A tryptophan on a β-strand sits at the center of this site on a HicB family protein from Actinomycetes, with a helix beside it and acidic residues around the rim. The binder was a 116-residue nanobody. Every structure and outcome here was computed, and nothing rests on measured binding.

Target sequence: MSMNTSVIVNHYSYRVQWSAEDGEYVGTCAELPGLSWLDESPAKTLNGIQKVAGEAVADMEANGGKIPEPYGPLFV

Starting nanobody: QLQLVESGGGLVQAGGSMRLSCAASGTISNGLVGWHRQAPGKQRELVAKIAVKRAYYDDSVKGRFTISRDNTKNTVYLQMNSLKVEDTAVYYCAAATVEGEPKRYWGQGTQVTVSS

Computed backbone of the complex, before any changes:
Amino acid sequence: MSMNTSVIVNHYSYRVQWSAEDGEYVGTCAELPGLSWLDESPAKTLNGIQKVAGEAVADMEANGGKIPEPYGPLFV
Amino acid sequence: QLQLVESGGGLVQAGGSMRLSCAASGTISNGLVGWHRQAPGKQRELVAKIAVKRAYYDDSVKGRFTISRDNTKNTVYLQMNSLKVEDTAVYYCAAATVEGEPKRYWGQGTQVTVSS
């Protein structure tokens, strides 16, 4: 049974935060620690980290790895 | 605590090629890494960045430069082809981590000089 990785990635918990030190926005994904994307606007940052997460999940799936389950709406 | 060390810079004639390397003291895996450059009298500017397989290139280097990494060596590369005099700059490696306190780390830089 194949899994739709774009759907799963859309359900992940993303954070976009301003970094005064870097002068950019920082995007992170809670289910995929260690991934980030920095960009000049919140929209570009969210788009970037979502695409990076999609590529990471696709690589994990191609290599037979387990795909993290979304934490859901109660993630803090 | 993450240390980045650039190498591979030097003098090259216009039209030539050069590969920069950036060795990381710790694991950089799929995290965001990039190259910036600063020419004399100018602000540091982004050249290229990559996370996982998503790469971005400044318009001035698209088609000529390629960023890549080898996670088994904790090393980031910048392949520079068709070099121009305006590519002359100090090139800095950067890596972003989110372990503990989110932070971007910089190397000390390597000089690239393109002569006509």
């Amino acid at each position: 049974m194949s899994m739709n990785t774009s759907v799963i990635v859309n359900h992940y918990s993303y954070r976009v935060q301003w970094s005064a030190e870097d002068g950019e926005y920082v995007g992170t994904c809670a289910e995929l620690p260690g991934l980030s994307w920095l960009d000049e606007s919140p929209a570009k940052t969210l788009n970037g980290i979502q695409k990076v997460a999609g590529e990471a999940v696709a690589d994990m799936e191609a290599n037979g790895g387990k795909i993290p389950e979304p934490y859901g709406p109660l993630f803090v | 605590q993450l240390q980045l060390v650039e190498s591979g810079g030097g003098l090259v004639q216009a039209g030539g090629s050069m590969r920069l390397s950036c060795a990381a003291s710790g694991t950089i895996s799929n995290g965001l890494v990039g190259w910036h450059r600063q020419a004399p009298g100018k602000q540091r500017e982004l050249v290229a960045k990559i996370a996982v397989k998503r790469a971005y290139y400044d318009d001035s280097v698209k088609g000529r430069f390629t960023i890549s990494r080898d996670n088994t060596k904790n090393t980031v590369y910048l392949q520079m082809n068709s070099l121009k005099v305006e590519d002359t700059a100090v090139y800095y490696c950067a890596a972003a981590t989110v372990e503990g306190e989110p932070k971007r780390y910089w190397g000390q830089g390597t000089q690239v000089t393109v002569s006509s």

Numbering is sequential along each chain, not by antibody convention. At the start, the target's Trp37 was surrounded by Leu32 from the nanobody's CDR1 loop and by Lys49, Ala51, Arg54 and Tyr56 from CDR2. CDR2 also lay against the helix, while CDR3 reached target Asp22 and Glu24. Each design was made from the best so far, the template, and compared with it.

## Design 1: A96N

A96N, in CDR3, ranked better and became the template. Alanine had only grazed target Ser36 and Leu38, whereas the longer asparagine rested against Leu38. That closer fit apparently outweighed the loss of binder Arg104's salt bridge to target Asp22.

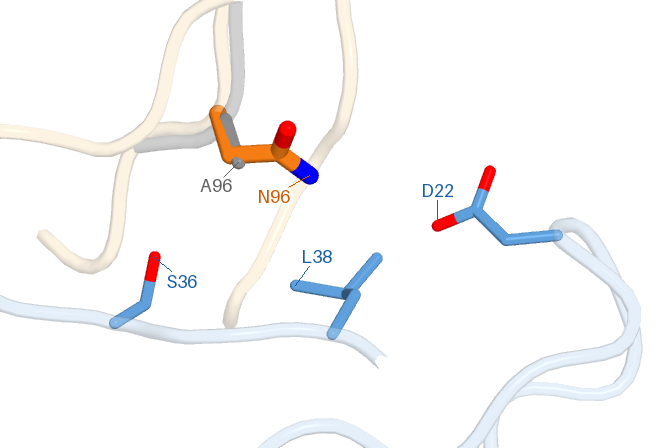
A96N, with the old side chain gray, the new one orange, and target Asp22, Ser36 and Leu38 blue. In every panel, a dashed line is a polar contact in that particular model; the text counts only contacts that most of the models share.

## Design 2: R104L

With R104L, the nanobody was predicted to bind far more weakly. This CDR3 arginine had touched target Asp22 and paired with Glu24. Leucine offers that acidic patch no polar group, which may be why no reliable binding pose emerged.

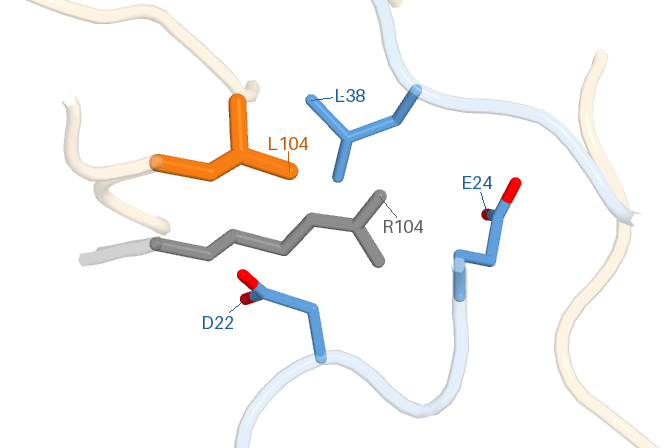
R104L beside target Asp22, Glu24 and Leu38.

## Design 3: K49W

K49W ranked far worse. The CDR2 lysine had lain against target Trp37 and hydrogen-bonded to the backbone of Leu38. A bulky, rigid tryptophan probably could not do the same, and the nanobody's placement became uncertain.

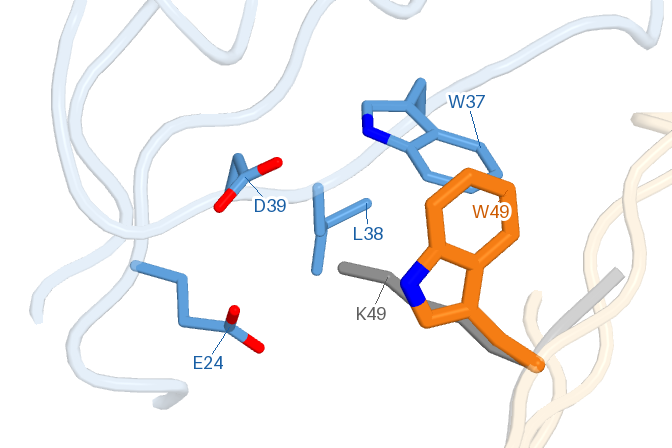
K49W laid onto the template's pose, near target Trp37, Leu38 and Asp39.

## Design 4: K49Y

Tyrosine at the same position, K49Y, also ranked far worse. No dependable pose was found, suggesting that a hydroxyl on a stiff ring could not replace lysine's flexible, charged reach to the target backbone.

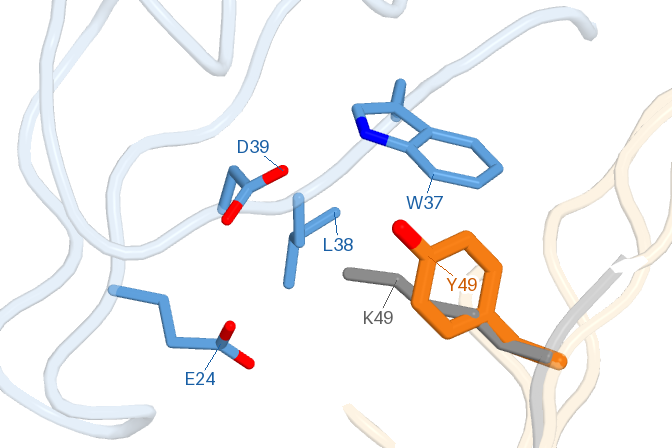
K49Y laid onto the template's pose, near target Trp37, Leu38 and Asp39.

## Design 5: L32S/K49W

L32S/K49W was predicted to bind much more weakly and had no clear pose. Binder Leu32 had covered target Trp37 and Leu38, but because K49W alone was already damaging, serine's effect could not be separated.

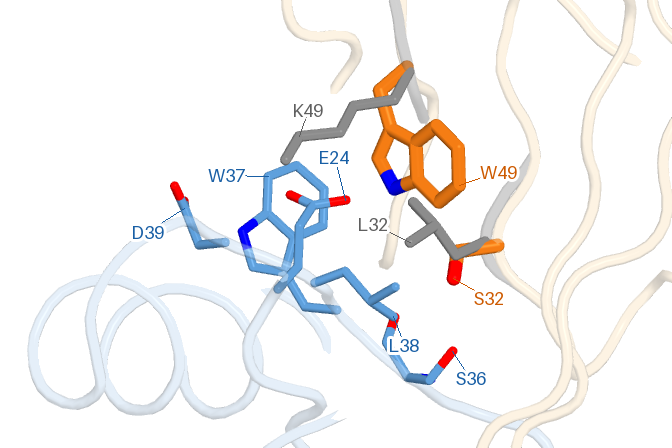
L32S/K49W overlaid on the template's pose, with target Ser36, Trp37 and Leu38.

## Design 6: R54F

R54F, in CDR2, was predicted to bind more tightly and joined A96N in the template. Arginine had contacted target Trp37, Lys51 and Val52, bringing its positive charge close to that of Lys51. Phenylalanine kept those contacts, so the gain plausibly came from retaining the packing without the repulsion.

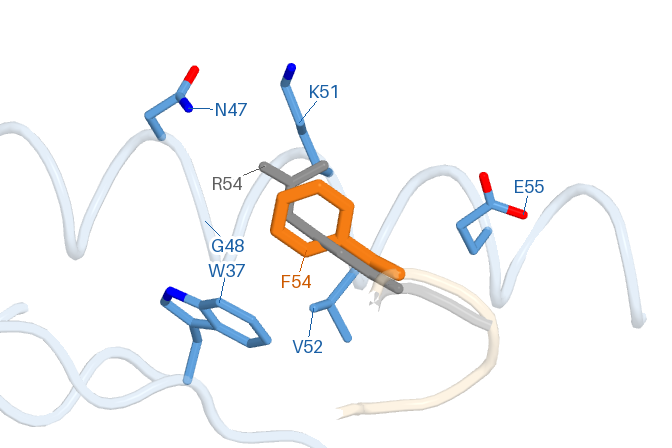
R54F among target Trp37, Lys51 and Val52.

## Design 7: L32P

L32P ranked far worse, and the complex could not be modelled with confidence. Proline may have fitted target Trp37 and Leu38 less well than leucine, or strained CDR1, at least in this template.

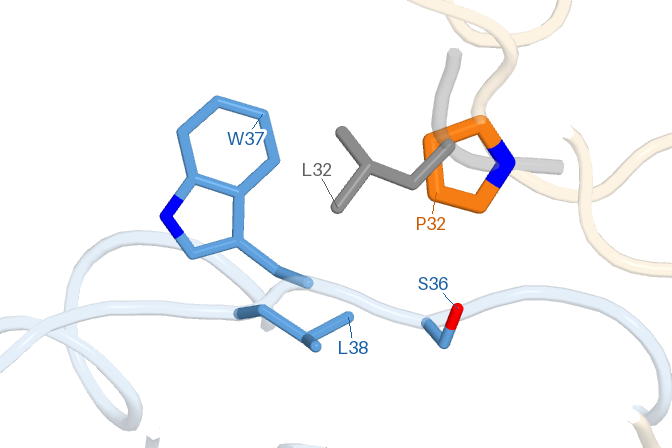
L32P beside target Ser36, Trp37 and Leu38.

## Design 8: V52G

Predicted binding was far weaker with V52G. The binder's valine, in CDR2, had nestled against Val52, Glu55 and Ala56 of the target helix. Glycine, lacking a side chain, kept no consistent contact, so that packing seems to have mattered.

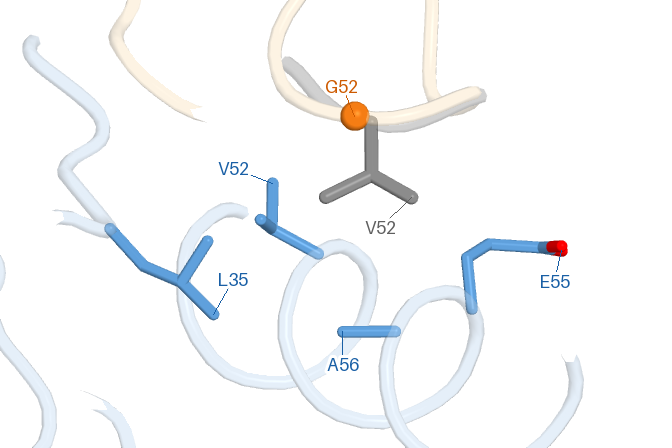
Binder V52G facing target Val52, Glu55 and Ala56.

## Design 9: L32N/K49W

The pair L32N/K49W ranked far worse and gave no trustworthy pose. It removed both the leucine covering target Trp37 and Leu38 and the lysine, which by now also formed a salt bridge with target Asp39. K49W could have accounted for the drop by itself.

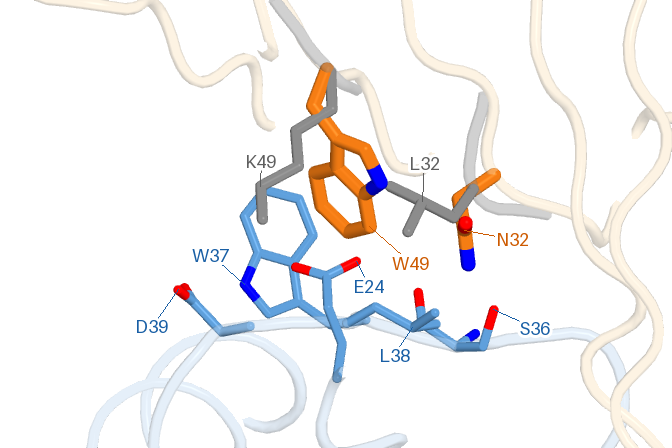
L32N/K49W overlaid on the template's pose, with target Trp37, Leu38 and Asp39.

## Design 10: K53R/R104F

K53R/R104F was predicted to bind far more weakly. Lys53 in CDR2 had formed a salt bridge with target Asp59, and binder Arg104 another with target Glu24. The pose became uncertain, as with R104L, which casts suspicion on the nonpolar phenylalanine, though neither mutation was tried alone.

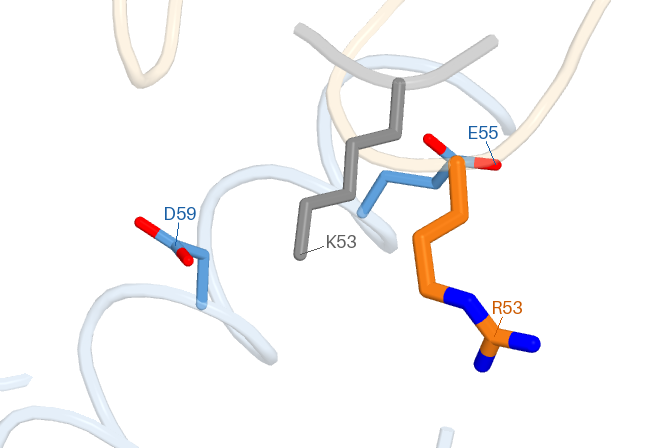
K53R beside target Glu55 and Asp59.

## Design 11: K53H/N96Y

K53H/N96Y ranked better, and both mutations were carried forward. Histidine stayed against target Glu55 and replaced the salt bridge to Asp59 with packing and a hydrogen bond. Tyrosine kept asparagine's contact with target Leu38 and extended to Val26, a hydrophobic surface suited to a ring. Binder Arg104 also regained its salt bridge to target Asp22. This design alone could not show which mutation helped.

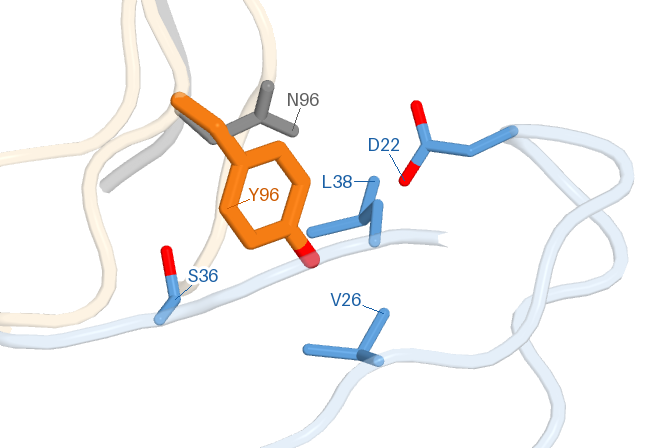
N96Y with target Asp22, Val26, Ser36 and Leu38.

## Design 12: N30D

N30D, in CDR1, ranked far worse. Asparagine had only brushed target Leu35 and Asp59, and aspartate brushed just Leu35, while binder Tyr96 picked up target Ser36. These small shifts do not explain the drop, though repulsion from Asp59 is possible.

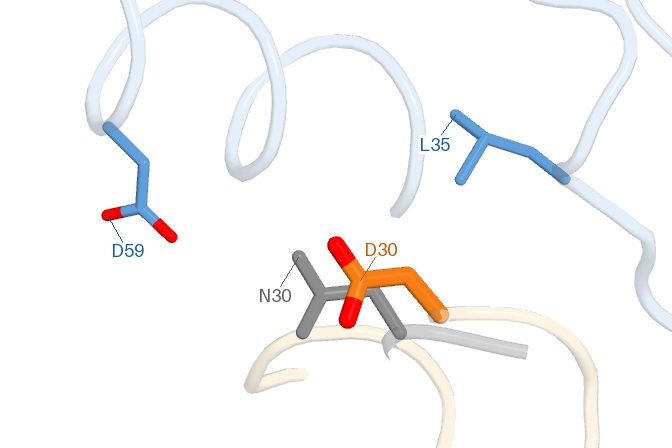
N30D near target Leu35 and Asp59.

## Design 13: H53K

Restoring lysine with H53K left the ranking about the same, so the template kept histidine. The salt bridge to target Asp59 returned in place of the hydrogen bond, and binder Val52 gained contact with target Leu35. Either partner for Asp59 seemed adequate, pointing to N96Y as the source of the earlier gain.

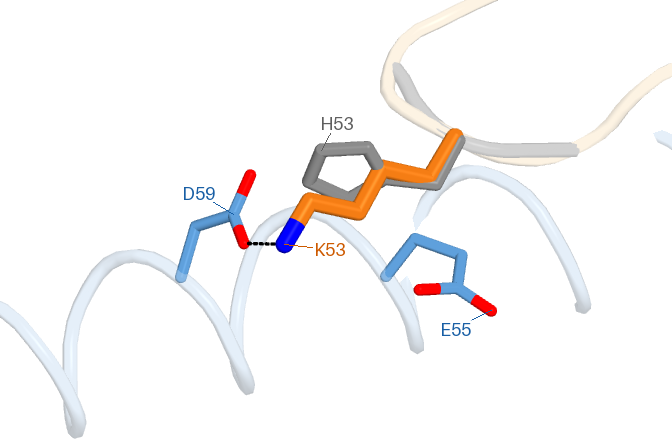
H53K beside target Glu55 and Asp59.

## Design 14: R104Y

R104Y was predicted to bind about as tightly as the template and was not adopted. The salt bridges to target Asp22 and Glu24 disappeared, but the tyrosine residue made a backbone hydrogen bond with Asp22 and leaned on Asp22 and Leu38. Binder Tyr96 and Lys103 also gained contacts with target Ser36 and Glu21, respectively. These additions may have compensated, although the template had changed since leucine and phenylalanine were tried here.

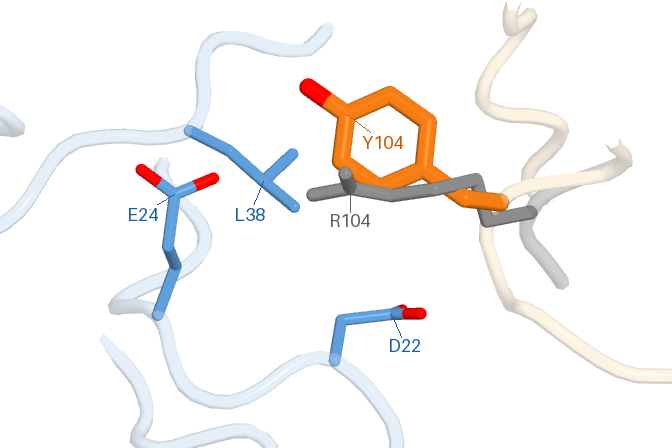
R104Y with target Asp22, Glu24 and Leu38.

## Design 15: L32P/Y96F

L32P/Y96F ranked about level with the template, which stayed unchanged. Proline retained target Trp37 and Leu38, phenylalanine retained Val26 and Leu38, and both added Ser36. The tyrosine hydroxyl thus looked dispensable. Proline had been very costly earlier; perhaps a ring at binder position 96 now steadied the interface, but no design isolated that effect.

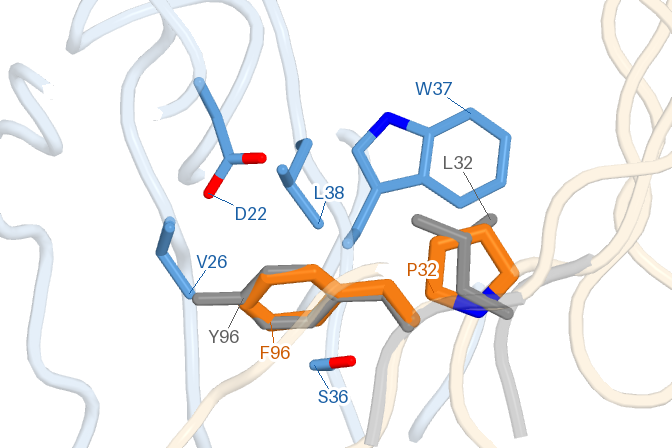
L32P/Y96F against target Val26, Ser36, Trp37 and Leu38.

## Design 16: K49E/F54D

K49E/F54D ranked far worse, with no credible pose. One acid replaced the lysine paired with target Asp39, and the other replaced the ring against target Trp37, Lys51 and Val52. Charge repulsion, lost hydrophobic packing or both could have been responsible.

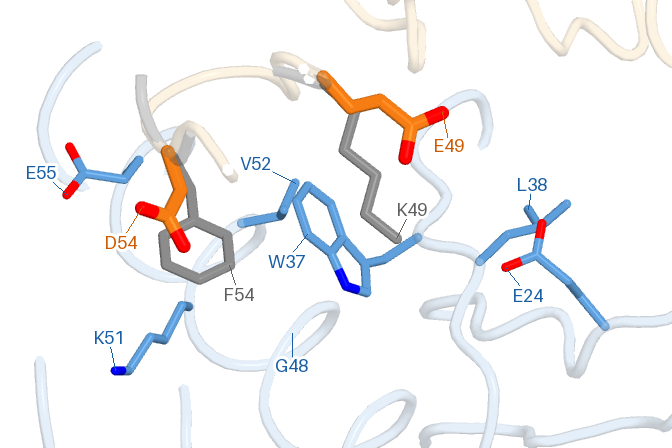
K49E/F54D laid onto the template's pose, with target Trp37, Leu38, Lys51 and Val52.

## Design 17: A51F

A51F, in CDR2, was predicted to bind far more weakly. Phenylalanine kept alanine's contacts with target Trp37 and Val52 and added Leu35 and Ser36, and CDR3 gained interactions too. However, binder Val52 lost target Glu55 and Ala56, and binder His53 no longer packed against target Asp59. The larger side chain probably wedged CDR2 away from the helix.

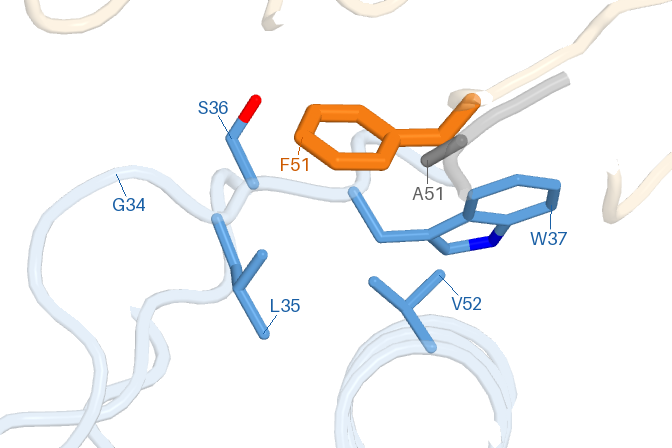
A51F among target Leu35, Ser36, Trp37 and Val52.

## What the target wants

The best design was Design 11, which carried K53H/R54F/A96Y relative to the starting nanobody and ranked far better than it. Its interface was predicted with confidence.

Final nanobody: QLQLVESGGGLVQAGGSMRLSCAASGTISNGLVGWHRQAPGKQRELVAKIAVHFAYYDDSVKGRFTISRDNTKNTVYLQMNSLKVEDTAVYYCAAYTVEGEPKRYWGQGTQVTVSS

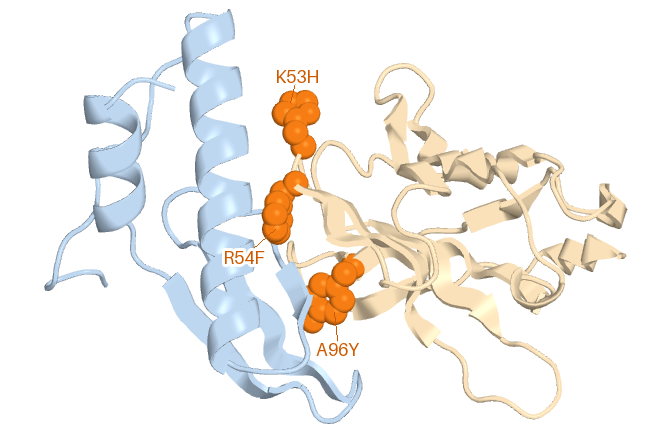
The whole final complex, target pale blue and binder pale orange, with binder His53, Phe54 and Tyr96 as orange spheres.

The predictions favored a snug, mostly hydrophobic collar around target Trp37, formed by binder Leu32, a small Ala51, an uncharged Phe54 and Tyr56, which was never varied. They also favored lysine at binder position 49 to reach the target's Leu38 backbone and Asp39, valine at 52 against the helix, and an aromatic ring at 96 over target Val26 and Leu38.

The acidic rim allowed some choice among side chains with polar groups: histidine or lysine at binder position 53, and arginine or tyrosine at 104. On the binder, the predictions argued against aromatics at 49, bulk at 51, glycine at 52, leucine at 104, aspartate at 30, and acids at 49 and 54 together. Proline at 32 was a risk that depended on the rest of the interface.